Tuning a minibinder against a type II secretion system protein

The starting design is a 63-residue minibinder whose two helices and connecting loop lie against a type II secretion system protein from Betaproteobacteria.

Target: MLALIAAMGMVLATAGEVWHLAQQREKELELLFVGHQFRRAIAQYYEHAPDPNRRYPTSLDALLKDPRYPSTQRYLRRIYADPVGGGKEWGLVKGPAGEIYGVHSLSEEEPVKKSNFSVVDKNFEGKTKYSEWVFVHIPKPSPAR

Starting design: QIIHALLRIQSLLQELQQLLKNEEDDDDEEGRRRRRRRRRRIIQEYFRKIQEGMMEVIEIAAQ

Predicted complex (target, then binder):
Amino acid sequence: MLALIAAMGMVLATAGEVWHLAQQREKELELLFVGHQFRRAIAQYYEHAPDPNRRYPTSLDALLKDPRYPSTQRYLRRIYADPVGGGKEWGLVKGPAGEIYGVHSLSEEEPVKKSNFSVVDKNFEGKTKYSEWVFVHIPKPSPAR
Amino acid sequence: QIIHALLRIQSLLQELQQLLKNEEDDDDEEGRRRRRRRRRRIIQEYFRKIQEGMMEVIEIAAQ
Repeated sequence: MLALIAAMGMVLATAGEVWHLAQQREKELELLFVGHQFRRAIAQYYEHAPDPNRRYPTSLDALLKDPRYPSTQRYLRRIYADPVGGGKEWGLVKGPAGEIYGVHSLSEEEPVKKSNFSVVDKNFEGKTKYSEWVFVHIPKPSPAR
Repeated sequence: QIIHALLRIQSLLQELQQLLKNEEDDDDEEGRRRRRRRRRRIIQEYFRKIQEGMMEVIEIAAQ
């Protein structure tokens, strides 16, 4: 009786762990996709500046319709929710004037993916929290004028 | 007999757990879709085998 109860308990516990892991891998894959969309949209906003003083957006809504142009300039189809954090809020990487350089998840959960990141995400290797996966645009240096 | 069936189920679950932990990820959209389909097929195959094992346990217990 005790051996049967112990075996059933181990099976149930392992099944729960597998289910959580499968869900976490799916959410994590979606997080990487969505984060890349935000990074790309922020980069496009920065590069599409109407003047030589390239600036980052001051709100995520500027990625949906660039207020610097009278015509609709859209860099992002919608404001994606954080698939791992479960909410619509993102951590924002802001500068002193409210410039948004990038986004990150607010989740403090540990990522399952530890390695085999792309070159763009190479610094995500070894991070212990999803909030440390920061999707930030780093501009290429411009030649001096 | 029941214990042996449960231990086989446990072994299958541990194999699936390792496959999910060691899964290779691609960054491009084509690889992402391919990986997602492969993951779904693997999970479905393992749970089919686990479901068969659970039916054996139920049949033995119903005797």

The binder's first helix follows a greasy helical stretch of the target, touching it through residues including Leu6, Leu13 and Leu20. The loop reaches target Arg25, Lys113 and Ser118, and arginines on the second helix form salt bridges with target Glu26 and Glu30.

Every structure and binding outcome here is computed, not measured. Each trial swaps binder residues in the baseline, the best design so far.

1. Problem: Assume Leu20Arg and Arg32Ser are introduced. Is binding predicted to drop? Solution: Yes, it is predicted to drop. Binder Leu20 ordinarily rests on target Leu21 and Ala22, while Arg32 pairs with target Glu30. The variant cannot be placed reliably, so its contacts are unknown, but a charge may suit that nonpolar patch poorly.

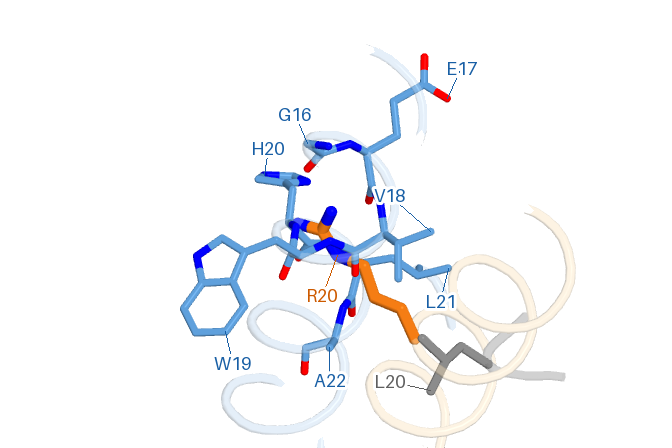
Leu20Arg overlaid on the earlier pose near target Leu21 and Ala22, with the old side chain gray, the new orange and the target blue. The close-ups each come from a single predicted structure, whose polar contacts are dashed; the text follows the consensus of the predictions, so the two can differ.

2. Problem: Do Glu23Arg and Asp27Asn give the target a stronger partner? Solution: No, a weaker one is predicted. In the baseline loop, Glu23 makes a backbone hydrogen bond to target Arg25, and Asp27 bonds to target Ser118. No trustworthy pose emerges for the variant; repulsion between the new arginine and target Arg25 is one possible cause.

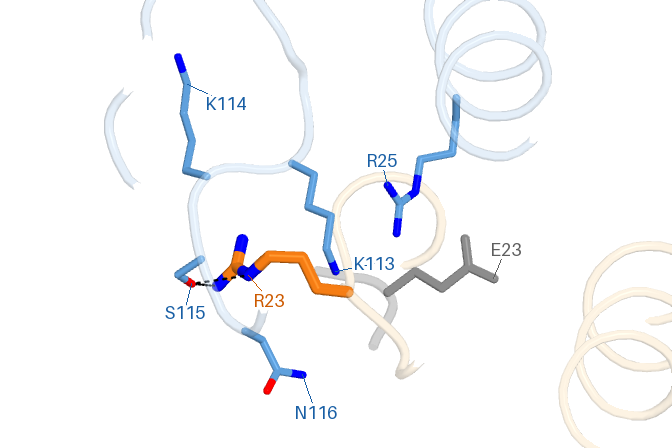
Glu23Arg beside target Arg25, Lys113 and Lys114.

3. Problem: Does Arg32Tyr strengthen the binder's hold? Solution: Yes, predicted binding strengthens greatly, and this becomes the baseline. The second-helix position gives up its salt bridge to target Glu30 and lays a ring against target Glu30 and Phe33. A broad aromatic face apparently suits this surface better than a flexible, charged chain.

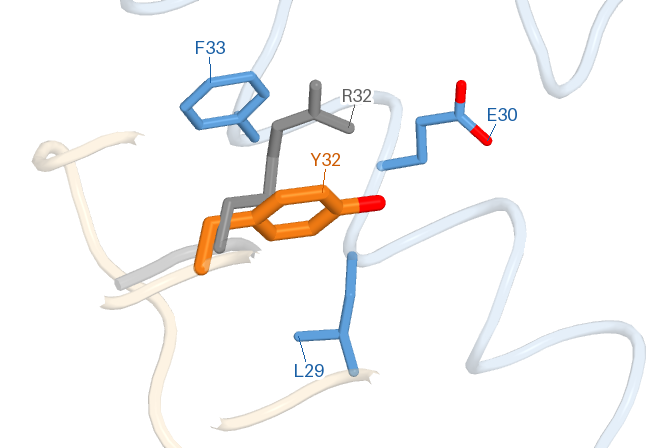
Arg32Tyr by target Leu29, Glu30 and Phe33, with the old binder overlaid on the new pose.

4. Problem: How would Gln10Tyr, Leu13Tyr, Arg39Met and Arg40Lys change engagement with the target? Solution: They sharply weaken modelled engagement. Binder positions 39 and 40 lose salt bridges to target Glu26, although Met39 still touches it. Tyr10 finds no lasting partner, and Tyr13 trades target Ala15 for Glu17. The binder shifts, pulling Leu16 off target Val18 and Leu20 off target Ala22. No single swap can be blamed.

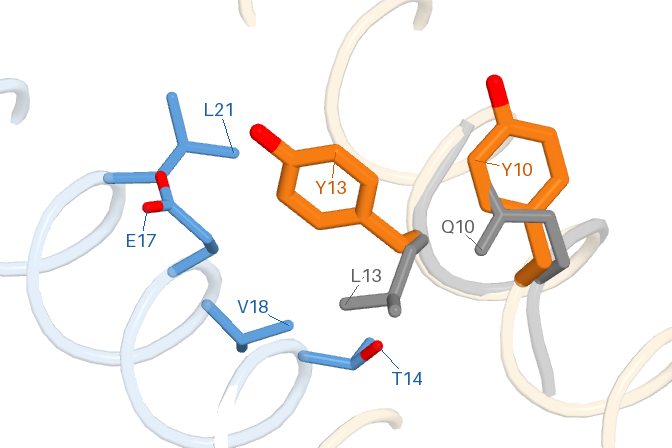
Leu13Tyr and Gln10Tyr near target Thr14, Glu17 and Val18, with the old binder overlaid on the new pose.

5. Problem: Which binds more strongly, the baseline or a variant with Gln17Lys, Lys21Leu, Glu23Met and Glu29Pro? Solution: The variant is predicted to be stronger, and all four swaps carry forward. Binder Leu21 offers target Leu21 a nonpolar partner, Met23 keeps the backbone bond to target Arg25, and Lys17 only grazes the surface. Pro29 stays on target Phe33 but forfeits a salt bridge to target Arg77. Elsewhere, binder Asp25 pairs with target Lys113. A stiffer, less acidic loop may help, though the contributions cannot be separated.

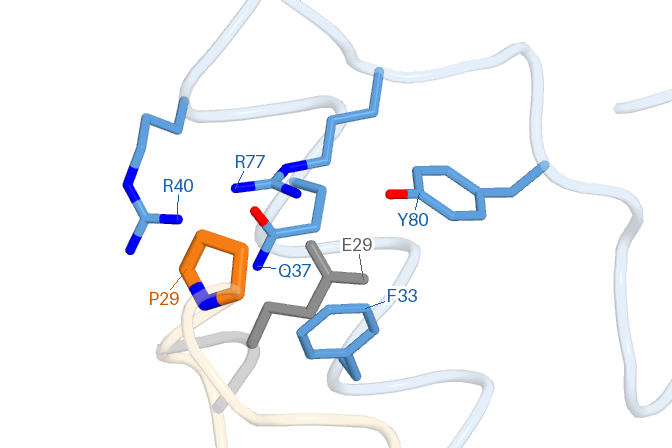
Glu29Pro near target Phe33, Gln37 and Arg77.

6. Problem: Do Asp28Phe and Arg33Tyr compromise recognition of the target? Solution: No, predicted recognition is essentially unaffected, and the baseline stands. Binder position 28 merely brushes target Phe33 either way. Tyr33 replaces a like-charge encounter with target Arg78 by a hydrogen bond, which sounds helpful but brings no evident net gain.

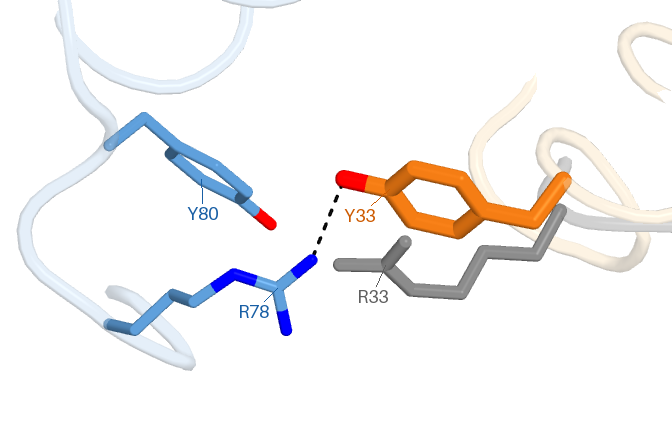
Arg33Tyr beside target Arg78 and Tyr80.

7. Problem: Assume Asp27Asn and Arg39Leu are introduced. Is binding predicted to drop? Solution: No, it is predicted to rise, and both join the baseline. Binder position 27 leaves target His36 for Leu32 and Lys113, hydrogen bonding to target Asp121 and the Ser118 backbone. A neutral amide plausibly approaches that acid more easily than aspartate can. Binder position 39 moves from target Leu29 to Arg25 and Glu26, so either swap could be responsible.

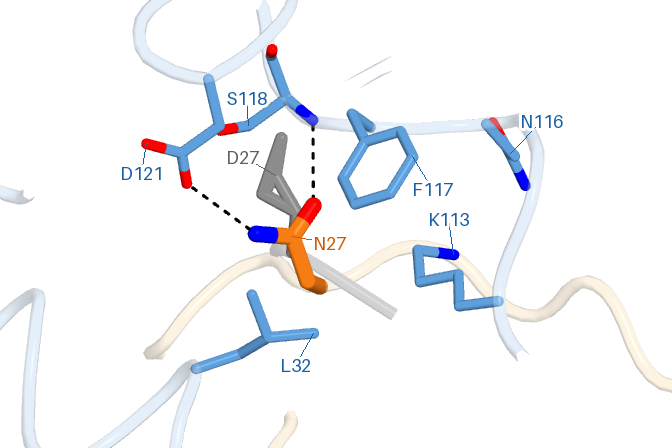
Asp27Asn among target Leu32, Lys113, Ser118 and Asp121, with the old binder overlaid on the new pose.

8. Problem: Do Leu7Tyr, Leu20Met, Leu21Glu and Met23Gln make a stronger partner? Solution: No, the computed partner is weaker. Position 7 stays off the interface, and Met20 retains leucine's packing but loses the backbone bond to target Arg25. Glu21 abandons target Leu21 for Lys114 and Ser115, while Gln23 bonds to target Arg25 and Lys113. Binder Glu24 loses bonds to target Ser115 and Asn116, suggesting that the new loop contacts displace better ones.

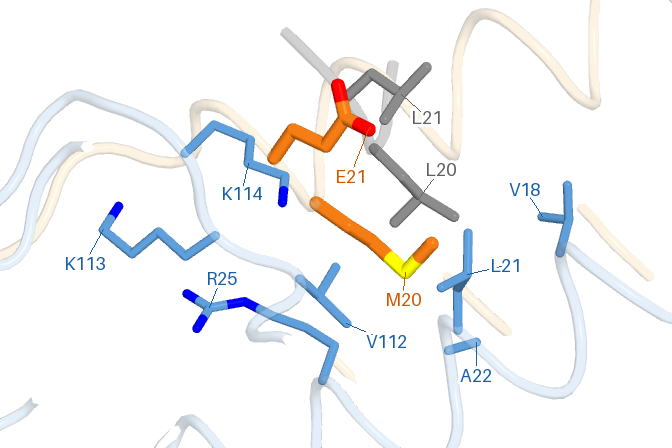
Leu20Met and Leu21Glu near target Leu21, Ala22, Arg25 and Lys114.

9. Problem: Does Phe47Trp strengthen the binder's hold? Solution: No, predicted binding stays roughly where it was, so Phe47 remains. Either ring leans from the second helix onto target Trp19, and phenylalanine seems large enough already.

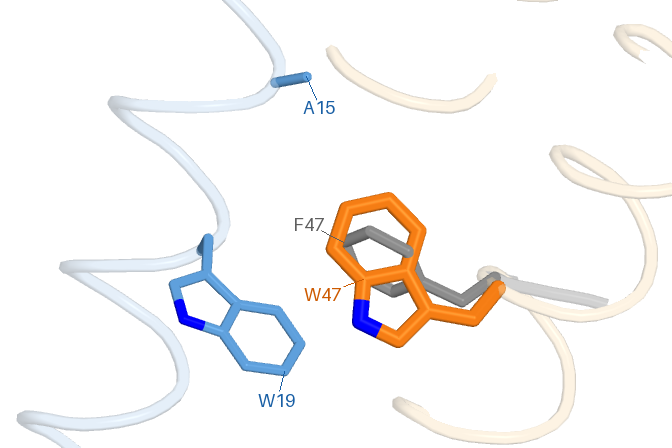
Phe47Trp beside target Ala15 and Trp19.

10. Problem: How would Leu13Tyr alone change engagement? Solution: It leaves modelled engagement about unchanged and is not kept. Both side chains cover target Thr14, Ala15 and Val18. The loss in trial 4 therefore probably comes from the other swaps or the combination.

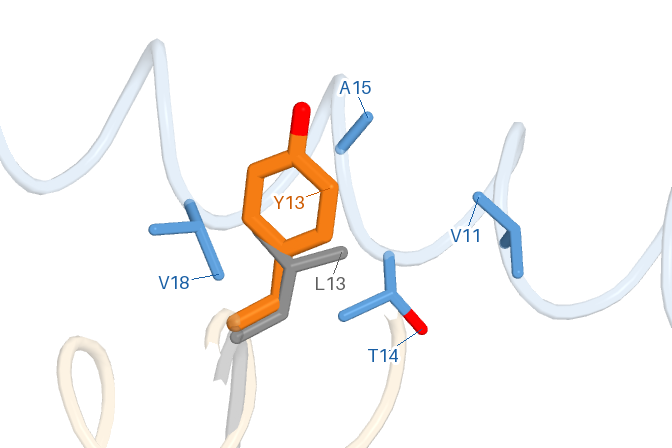
Leu13Tyr against target Thr14, Ala15 and Val18.

11. Problem: Set Met23Ile against the baseline: which binds more strongly? Solution: Neither; the predictions look equivalent, and Met23 stays. Isoleucine adds packing against target Arg25 and preserves the backbone bond to it, which may matter more than the shape of a nonpolar side chain.

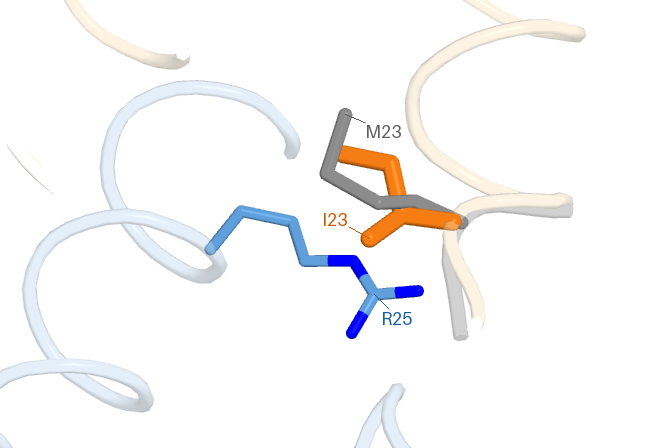
Met23Ile next to target Arg25.

12. Problem: Do Leu21Gln and Tyr32His compromise recognition? Solution: No, recognition is expected to hold about level, and the baseline is retained. Gln21 still meets target Leu21. His32 covers target Leu29, Glu30 and Phe33 as tyrosine does, adding a hydrogen bond to that glutamate. This supports a preference for a flat ring here.

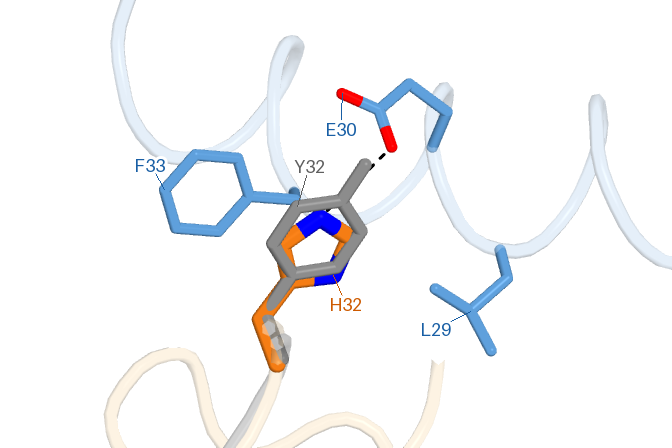
Tyr32His against target Leu29, Glu30 and Phe33.

13. Problem: Assume Leu39Phe is introduced. Is binding predicted to drop? Solution: No, it is predicted to stay about level, and Leu39 remains. The ring keeps contact with target Arg25 and Glu26 and reaches Ala22. Neighboring binder residues Arg35 and Ile43 lose some packing, perhaps cancelling the gain.

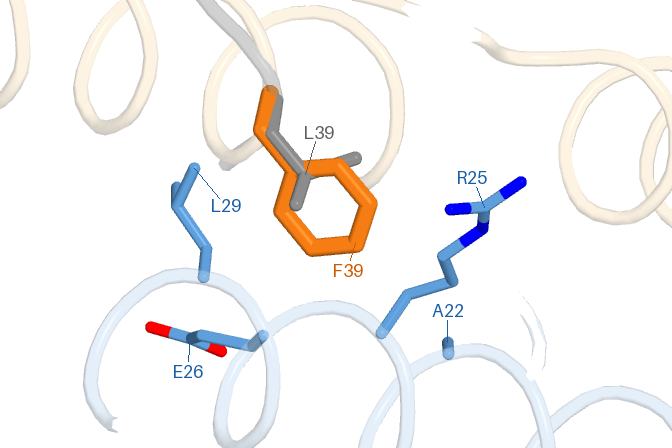
Leu39Phe near target Ala22, Arg25 and Glu26.

14. Problem: Do Leu6Ala, Leu13Met, Met23Arg and Asn27Glu give the target a stronger partner? Solution: No, a much weaker one is predicted. Ala6 loses leucine's grip on target Ala7, Met8 and Val11. Glu27 gains a salt bridge to target Lys113 but surrenders the bonds to target Ser118 and Asp121. Met13 slides from target Val18 toward Val11, and Arg23 keeps its backbone bond. The losses at binder positions 6 and 27 are plausible causes, though neither is isolated.

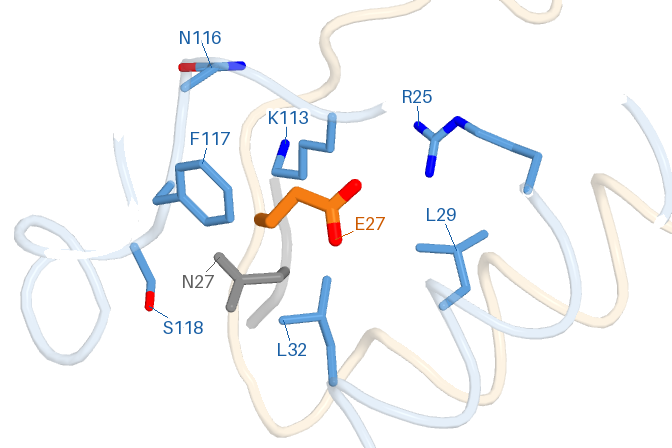
Asn27Glu near target Leu32, Lys113 and Ser118.

15. Problem: Do Ile3Tyr and Tyr32Leu strengthen the binder's hold? Solution: No, computed binding gets weaker. Tyr3 lets go of target Leu4. Binder Leu32 touches target Leu32 and Phe33 but misses target Leu29 and Glu30. That fits a preference for a ring, although either swap could carry the cost.

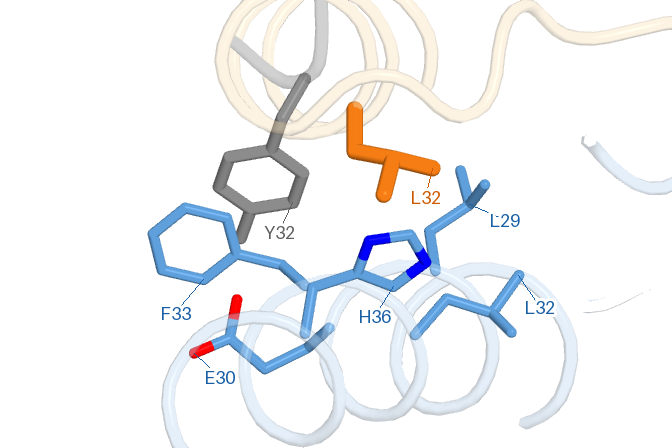
Tyr32Leu among target Leu29, Glu30, Leu32 and Phe33.

16. Problem: How would Glu24Met and Asp26Met change engagement? Solution: They greatly weaken predicted engagement. Binder Glu24 hydrogen bonds to the target's Ser115 and the backbone of Lys114 and Ser115, whereas Met24 only skims target Asn116. Position 26 goes from marginal contact to nothing lasting, and binder Asn27 loses its bond to target Asp121. Methionine cannot imitate a carboxylate, making position 24 the likelier cause.

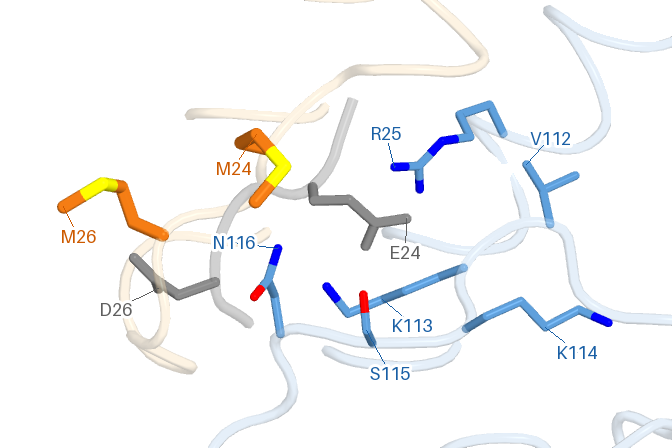
Glu24Met and Asp26Met beside target Lys113, Lys114, Ser115 and Asn116.

17. Problem: Set Asp25Asn with Leu39Val against the baseline: which binds more strongly? Solution: The baseline, by a wide predicted margin. The backbone bond at binder position 25 moves from target Lys113 to Asn116, and the shorter Val39 meets target Leu29 instead of Arg25 and Glu26. Binder Glu24 also loses bonds to target Ser115 and Asn116. A displaced loop, reduced reach or both may be responsible.

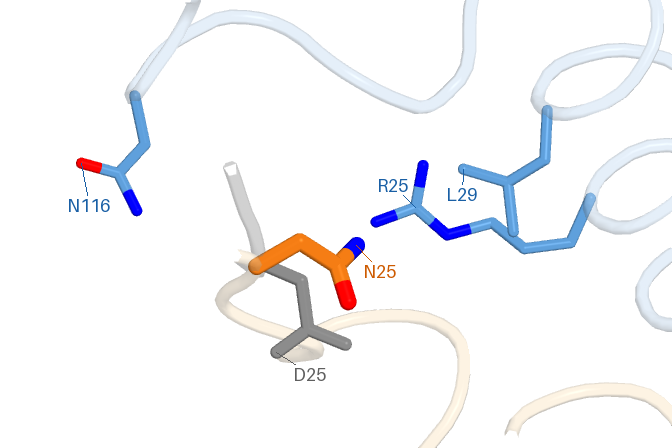
Asp25Asn near target Arg25, Leu29 and Asn116.

The best design overall comes from trial 7 and is predicted to bind far better than the start. It carries Gln17Lys, Lys21Leu, Glu23Met, Asp27Asn, Glu29Pro, Arg32Tyr and Arg39Leu.

Final design: QIIHALLRIQSLLQELKQLLLNMEDDNDPEGYRRRRRRLRRIIQEYFRKIQEGMMEVIEIAAQ

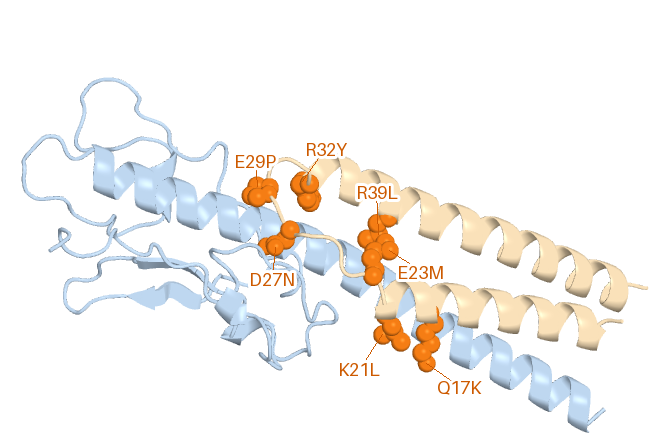
The final complex, with the target pale blue, the binder pale orange and side chains that differ from the start as orange spheres.

The predictions favor a binder with nonpolar side chains at positions 6, 13 and 20, covering the target helix from Ala7 to Ala22; position 13 also accepts tyrosine. The clearest preference is for a ring at binder position 32, tyrosine or histidine, against target Glu30 and Phe33. Leucine or phenylalanine serves at binder position 39, and phenylalanine or tryptophan at 47, with no evident reward for extra bulk.

In the binder's loop, they favor hydrogen bonding: Glu24 to target Lys114 and Ser115, and a neutral Asn27 to target Ser118 and Asp121. The warnings are less certain because they come from combined swaps, but they point away from arginine at binder position 20 or 23, smaller side chains at 6 or 39, a nonpolar residue at 24, an acid at 27 and loss of the ring at 32.